A minibinder against a bacterial LytTR-type domain

The surface this binder covers is a stretch of beta strands, with adjoining loops and the start of a helix, on a bacterial HTH LytTR-type domain-containing protein. Aromatic and aliphatic side chains lie there among arginines, a lysine and acidic residues. The binder, 65 residues long, meets them with two helices.

Target sequence: MKLTVEEHPGLPDIEVDIRCPSIDRRVEAIVAAANAAERRLLGANEQGTFILEPAQVLYAESVDGRSFLYGRDRVLESPLRLYELEAELAGSEFVRASKSLLVNFDAVRGLRPYPNARIELILENGEHLIASRQYAPAIKRKIGL

Starting binder sequence: MTEKERIIAVLSAMYDAVEMRMIRYDRRGLNSDDPREKARYFELAAELNPTDDLLLAMIDEEKAQ

The two are predicted to dock like this:
């Protein structure tokens, strides 16, 4: 794959042009990444509502029907249910790790087997998460195992 | 919904509740800096393990019929 990036200060926005012999899984991954880079999320705390980029989120968790976005420095409540967040982030580095957990794999620094066919995920901030056995196959596919 | 589908749905809901609680305990243990707290949480998760395994086996058996 050949990759070239050129700066054109007069352009109003990023332009992505993909020239390929066929649309395959690698091309689809590039398109998905480009779409994910433009997405915005809403999150709220006691100070107000904030607009954030998906890259600022390490993981999302559902607790008692409420969705929380865990960042490096803050936790914000999302107005979206976890399944809606999953749909909004489709084709990104976010992978469903359990019924309550959606993990940004750009934030994962390590994986270990965990008893009962589960997977321990170690995040860049040192936090540990566990993918359930139902979702472990999806995680293995994401990382090429 | 068939009777088989209804049974699988009930067992799956019970399995999900047990597994989610096990995972919560194990995560608390993994993220704790206190060795006694870690041991307590890991023990709580381990106590649920036979129930979790039984429910999964019952679901698999029902699907195989």
């Amino acid at each position: 794959m050949k990759l070239t990036v050129e700066e054109h200060p007069g352009l109003p926005d990023i332009e992505v042009d993909i020239r390929c012999p066929s649309i395959d899984r690698r091309v689809e991954a590039i398109v998905a990444a480009a779409n994910a880079a433009e997405r915005r999320l809403l999150g709220a705390n006691e100070q107000g509502t904030f607009i954030l980029e998906p890259a600022q989120v390490l993981y999302a968790e559902s607790v008692d029907g409420r969705s929380f976005l865990y960042g490096r420095d803050r936790v914000l409540e999302s107005p979206l249910r976890l399944y809606e967040l999953e749909a909004e982030l489709a084709g990104s580095e976010f992978v469903r790790a359990s019924k309550s957990l959606l993990v940004n794999f750009d934030a994962v620094r390590g994986l270990r087997p965990y008893p009962n066919a589960r997977i321990e995920l170690i995040l860049e901030n040192g936090e540990h998460l566990i993918a359930s056995r139902q979702y472990a196959p999806a995680i293995k596919r994401k990382i090429g195992l | 919904m068939t009777e088989k589908e209804r049974i699988i749905a009930v067992l799956s809901a019970m399995y999900d509740a047990v597994e989610m609680r096990m995972i919560r305990y194990d995560r608390r243990g993994l993220n704790s800096d206190d060795p006694r707290e870690k041991a307590r949480y890991f023990e709580l998760a381990a106590e649920l393990n036979p129930t979790d395994d039984l429910l999964l086996a019952m679901i698999d058996e029902e699907k195989a019929q």

On the binder's first helix, I23, D26, R27 and L30 gather around target I130, and N31 reaches target H128. Earlier in that helix, D16 pairs with target K99, while Y15 and E19 engage target R133. The second helix brings N49 to target N116, and D52, D53 and L56 to target R133.

Nothing here is measured in a laboratory: the structures and the effect of each change are all computer predictions. Each variant is made from the working design, meaning the best so far, and compared with it.

After D26E, how well does this binder bind? Probably less well than before. Binder D26 hydrogen-bonds to target Y114, rests against Y114 and I130, and forms a salt bridge with R118. Glutamate keeps the packing and the salt bridge but loses the hydrogen bond, and binder I23 loses touch with target R118. The charge is unchanged, so the extra carbon may misplace the acid group.

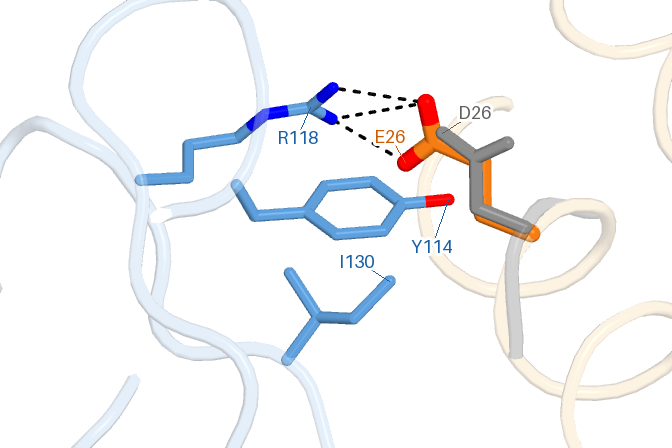
D26E beside target Y114, R118 and I130, with the old side chain gray, the new one orange and target residues blue. Each close-up shows one of several predicted models, with close polar atoms joined by dashes; the description keeps to bonds found in a majority of the models.

Compared with the working design, does D26P/L30A improve binding? No, predicted binding declines sharply, and the binder cannot be placed reliably. Proline tends to disrupt a helix and cannot supply aspartate's polar bonds. Alanine removes most of a leucine that lies against target Y114, E120, H128 and I130. Either change could be responsible.

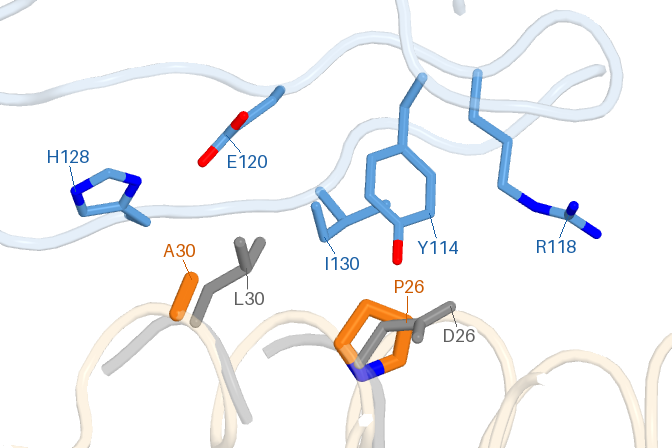
D26P and L30A with target Y114, R118, E120, H128 and I130.

Does D26F make the association with the target less stable? Yes, it is predicted to be far less stable, with no dependable bound arrangement. Phenylalanine can replace neither the hydrogen bond to target Y114 nor the salt bridge to R118, and its ring may be too large for the space.

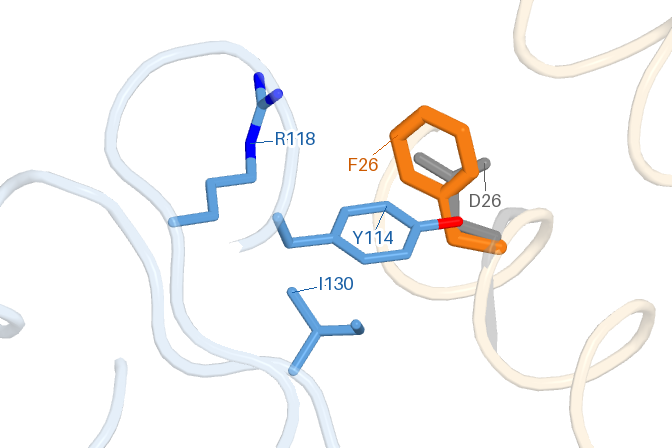
D26F among target Y114, R118 and I130.

Would D26I make this binder worse or better? Neither, by prediction, so D26 stays. Isoleucine gives up the polar bonds but still leans on target Y114 and I130. Target R118 loses its contact with binder I23 and gains salt bridges to binder E19 and D52, which may compensate. Position 26 apparently can do without a charge if the shape suits.

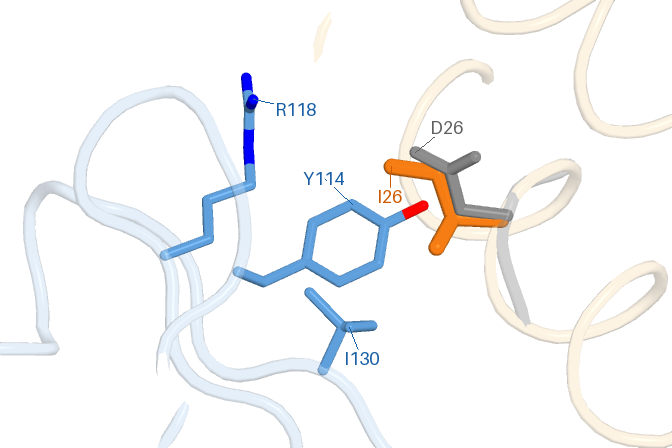
D26I next to target Y114, R118 and I130.

Is L30H/D53Y an improvement? No, it is a large predicted regression, leaving the binder's position uncertain. Histidine puts a polar ring where leucine fits against the target's strands, while tyrosine removes a second-helix salt bridge to target R133. The two costs cannot be separated here.

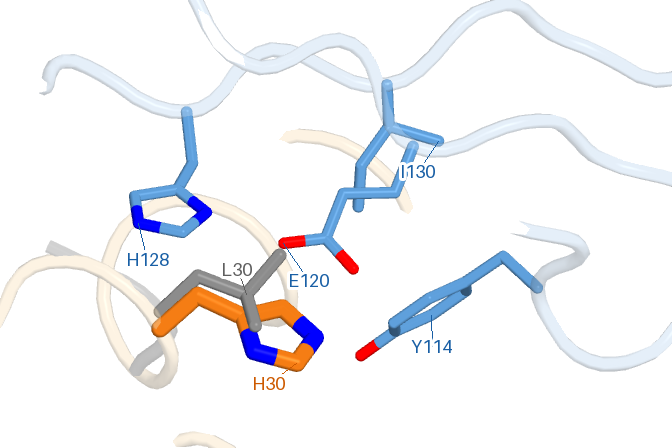
L30H, laid onto the earlier design's pose, with target Y114, E120, H128 and I130.

How well does the binder bind after L30D alone? Probably much less well, and no trustworthy complex emerges. Aspartate offers little nonpolar surface to target Y114, H128 and I130, and it would bring a negative charge near target E120. Lost packing and repulsion are both plausible causes.

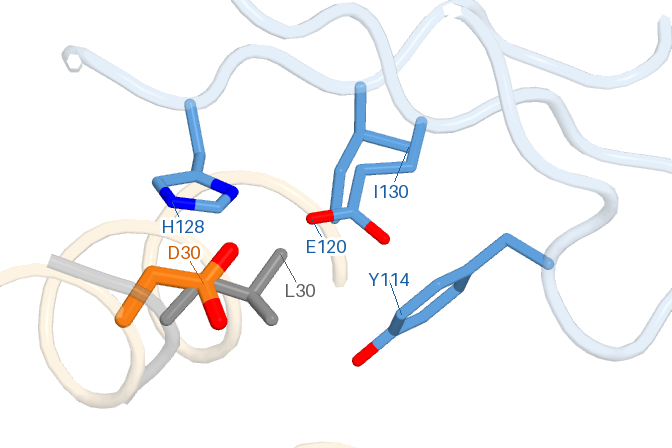
L30D, superimposed on the earlier design's pose, with target Y114, E120, H128 and I130.

Does the R27L variant bind better than the working design? No, predicted binding falls steeply, and the docking is unresolved. On the first helix, R27 does two jobs: it forms a salt bridge with target E61 and lies along target L129 and I130. Leucine might manage the packing, but it has no charge for the glutamate.

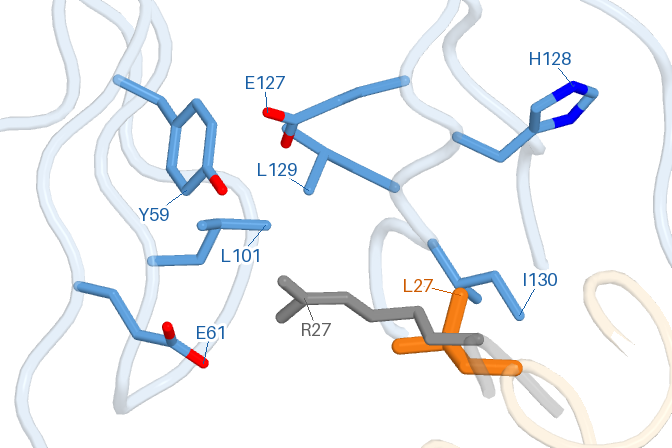
R27L with nearby target residues, including E61, L129 and I130.

Does L30R destabilize the complex? Yes, greatly, according to the prediction, which settles on no clear placement. One might expect arginine to pair with target E120, but leucine also touches target Y114, H128 and I130. With either charge faring badly, this patch seems to prefer a compact hydrophobic side chain.

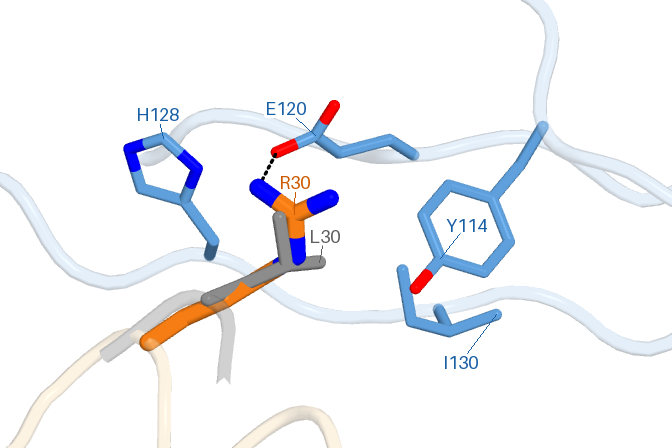
L30R facing target Y114, E120, H128 and I130.

Would R27Y make binding worse or better? Much worse, in the prediction, and the new contacts cannot be read with confidence. Tyrosine is large and can hydrogen-bond, yet it cannot form arginine's salt bridge with target E61. As with leucine, packing surface alone appears insufficient.

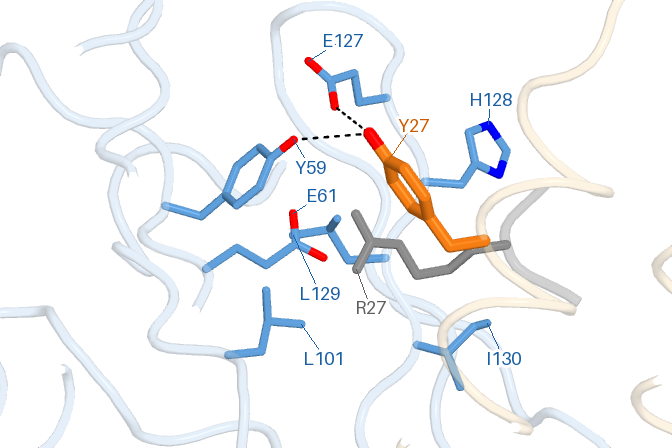
R27Y in the neighbourhood of target Y59, E61, L129 and I130.

Does N49Q represent an improvement? Yes, a predicted improvement, and it becomes the working design. On the second helix, glutamine keeps asparagine's hydrogen bond to target loop residue N116 with one more carbon of reach. Elsewhere, binder E19 gains a salt bridge to target R118 and packing against R118 and S132, while binder D26 and D52 lose their salt bridges to target R118 and R133, respectively. The longer link may let the helices settle differently.

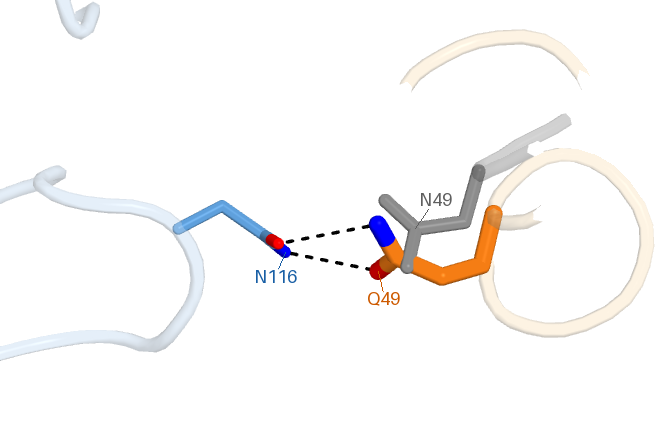
N49Q beside target N116.

After Y15M/N31S, how well does the binder bind? Probably far less well, with no reliable bound structure. Binder Y15 now only grazes target R118 and R133, whereas N31 presses against target H128 and hydrogen-bonds to its backbone. Serine may be too short to do the same, though the methionine could also contribute.

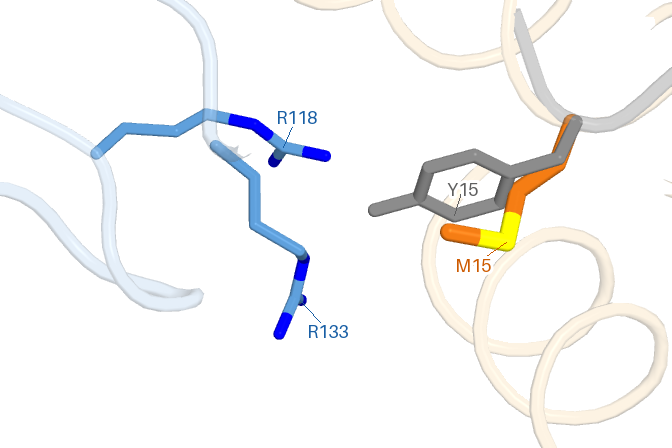
Y15M, laid onto the earlier design's pose, with target R118 and R133.

Set against the working design, does E62Y improve binding? No, predicted binding is on a par, and the change is not kept. Binder position 62 lies late in the second helix, where neither glutamate nor tyrosine makes lasting contact with the target. The ring seems to have nothing to work on.

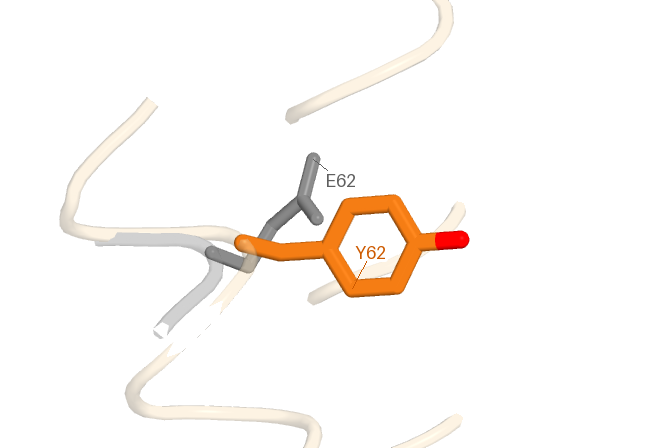
E62Y, with no target residue close enough to be drawn.

Does V18L/N31E make the association less stable? Yes, it is expected to be much less stable, and the binder finds no definite seat. Binder V18 has no regular target contact, although enlarging it could disturb the binder itself. At position 31, glutamate lacks asparagine's ability to donate a side-chain hydrogen bond, which may break the link to the backbone of target H128. Neither change is tested alone.

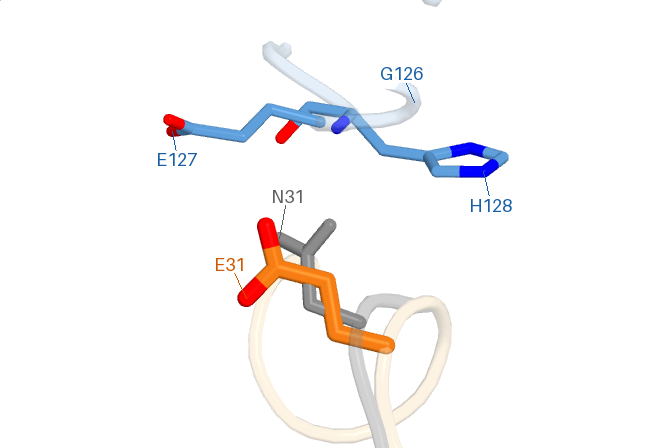
N31E alongside target G126, E127 and H128.

Would Y15R leave the binder worse or better? Neither, as modelled, so tyrosine remains. In place of a glancing contact, arginine lies against target R133, bringing like charges together. That target arginine also gains salt bridges to binder E19 and D52 but loses its contact with binder L56, and D52 lets go of target R118. The gains and losses seem to cancel.

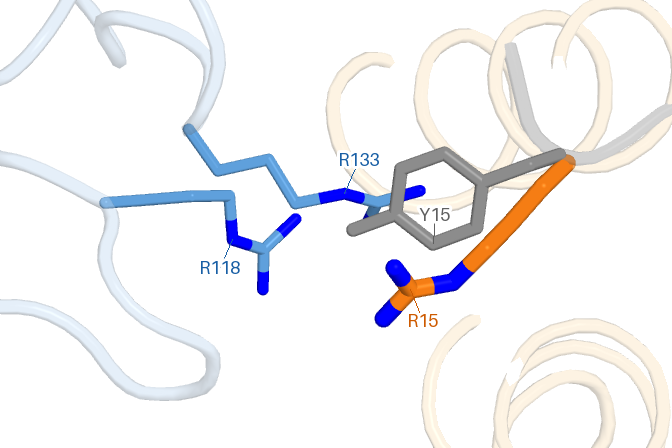
Y15R near target R118 and R133.

Is the D52E variant an improvement? Yes, predicted binding improves, and the change joins N49Q in the working design. Binder D52 is by now paired with target R118. Glutamate preserves that salt bridge and also touches target N116, so the added reach probably helps. The same lengthening is unfavorable at binder position 26, a reminder that a conservative change depends on its surroundings.

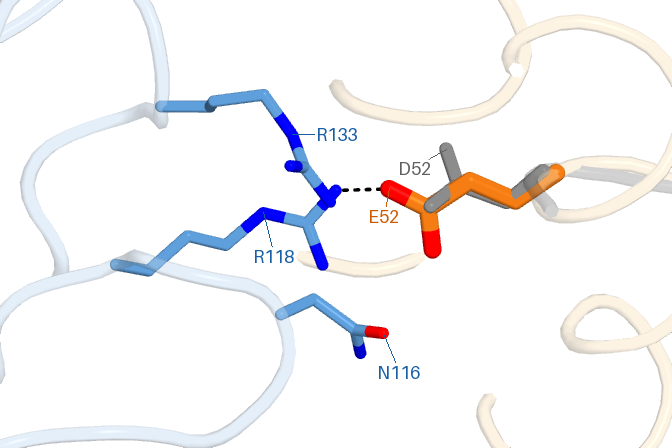
D52E with target N116, R118 and R133.

After M22Q/G29A, how well does this binder bind? Probably better than before, and both first-helix changes are carried forward. Methionine only brushes target N116 and R118, while glutamine hydrogen-bonds to R118. Binder E52 meanwhile loses its contact with target N116. Position 29 makes no persistent target contact either way, but alanine favors a helix more than glycine does. The gain could come from the new bond, a steadier helix or both.

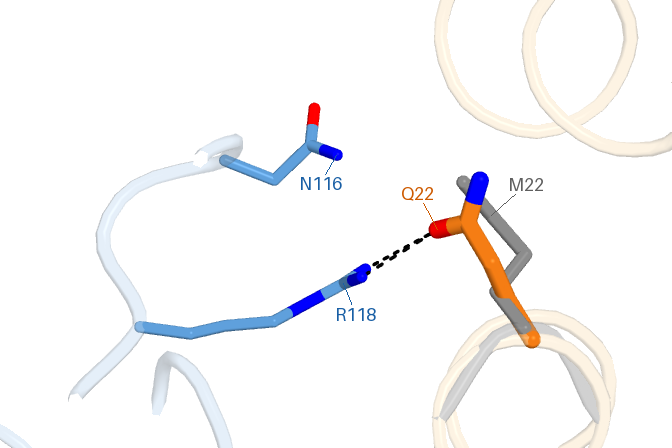
M22Q beside target N116 and R118.

Does N31E/Q49I bind better than the working design? No, predicted binding drops a long way, and no credible complex is found. Two binder amides disappear together, one bonded to the backbone of target H128 and the other to target N116. Isoleucine's side chain cannot hydrogen-bond at all. Both variants containing N31E fare badly, which casts suspicion on it without isolating it.

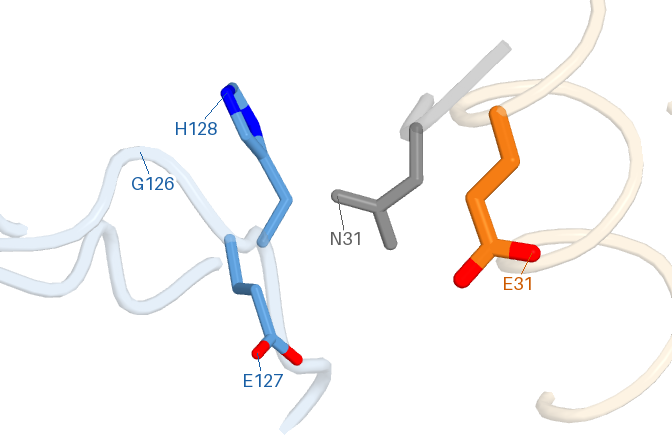
N31E near target G126, E127 and H128.

Does Q49S/E52L make the complex less stable? Yes, its computed stability is far lower. Serine no longer holds target N116, presumably because it is too short, and leucine merely skims target R118 where glutamate forms a salt bridge. The second helix loses both polar attachments, and their shares of the decline are unknown.

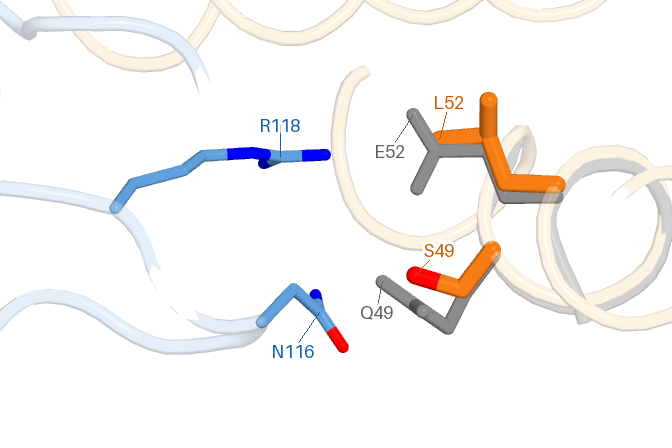
Q49S and E52L with target N116 and R118.

Would R27I/F42R make the binder worse or better? Far worse, by prediction. Isoleucine retains the packing against target L129 and I130 but loses the salt bridge to target E61. On the second helix, F42 lightly touches target Y114, and its replacement keeps no stable contact. F42R may contribute, but the result agrees with the other changes at binder position 27 in suggesting that the charge matters.

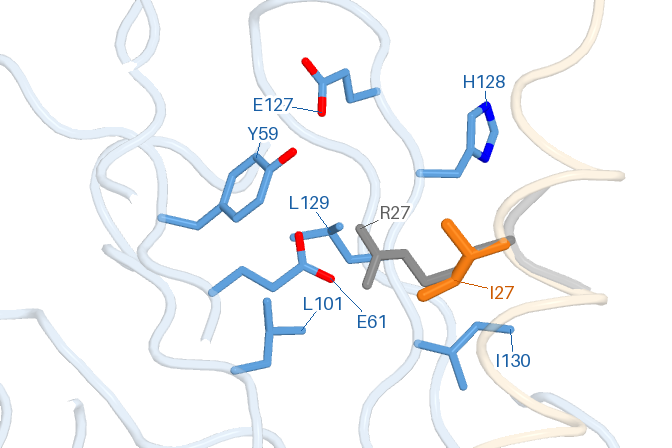
R27I with surrounding target residues, including E61, L129 and I130.

The best design overall carries M22Q/G29A/N49Q/D52E. It is predicted to bind far better than the starting design, and its interface is modelled with confidence.

Final binder sequence: MTEKERIIAVLSAMYDAVEMRQIRYDRRALNSDDPREKARYFELAAELQPTEDLLLAMIDEEKAQ

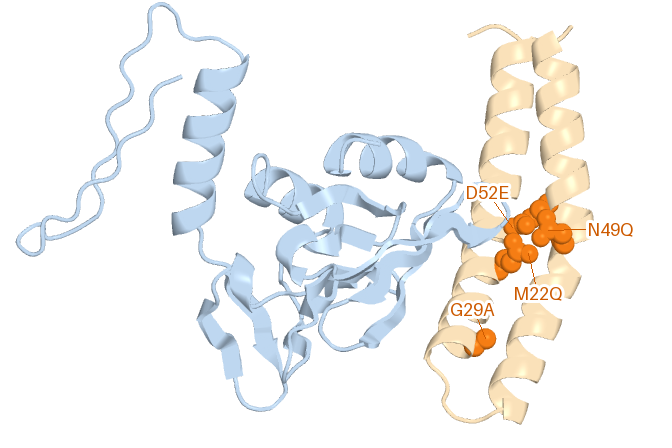
The whole final complex, with the target pale blue, the binder pale orange and side chains that differ from the start as orange spheres.

What, then, does this target want? Along its strands, the predictions favor a hydrophobic core with closely fitted polar partners. Binder I23 and L30 cover target I130, and L30 extends to target Y114, E120 and H128. Binder position 27 is best served by arginine, which both packs and pairs with target E61. Position 26 accepts aspartate or isoleucine against target Y114. Asparagine at binder position 31 seems worth keeping for its bond to the backbone of target H128, though that evidence comes only from paired changes.

Around target N116 and R118, the predictions favor polar side chains with enough reach: glutamine at binder position 49 for N116, and glutamates at 19 and 52 for R118. In the final model, binder Y15 and Q22 also hydrogen-bond to that arginine, while binder D16 and M20 meet target K99 and S98, respectively.

The predictions argue against a charge at binder position 30, glutamate or a bulky ring at 26, an uncharged replacement at 27, and giving up the polar contacts at 49 and 52 together.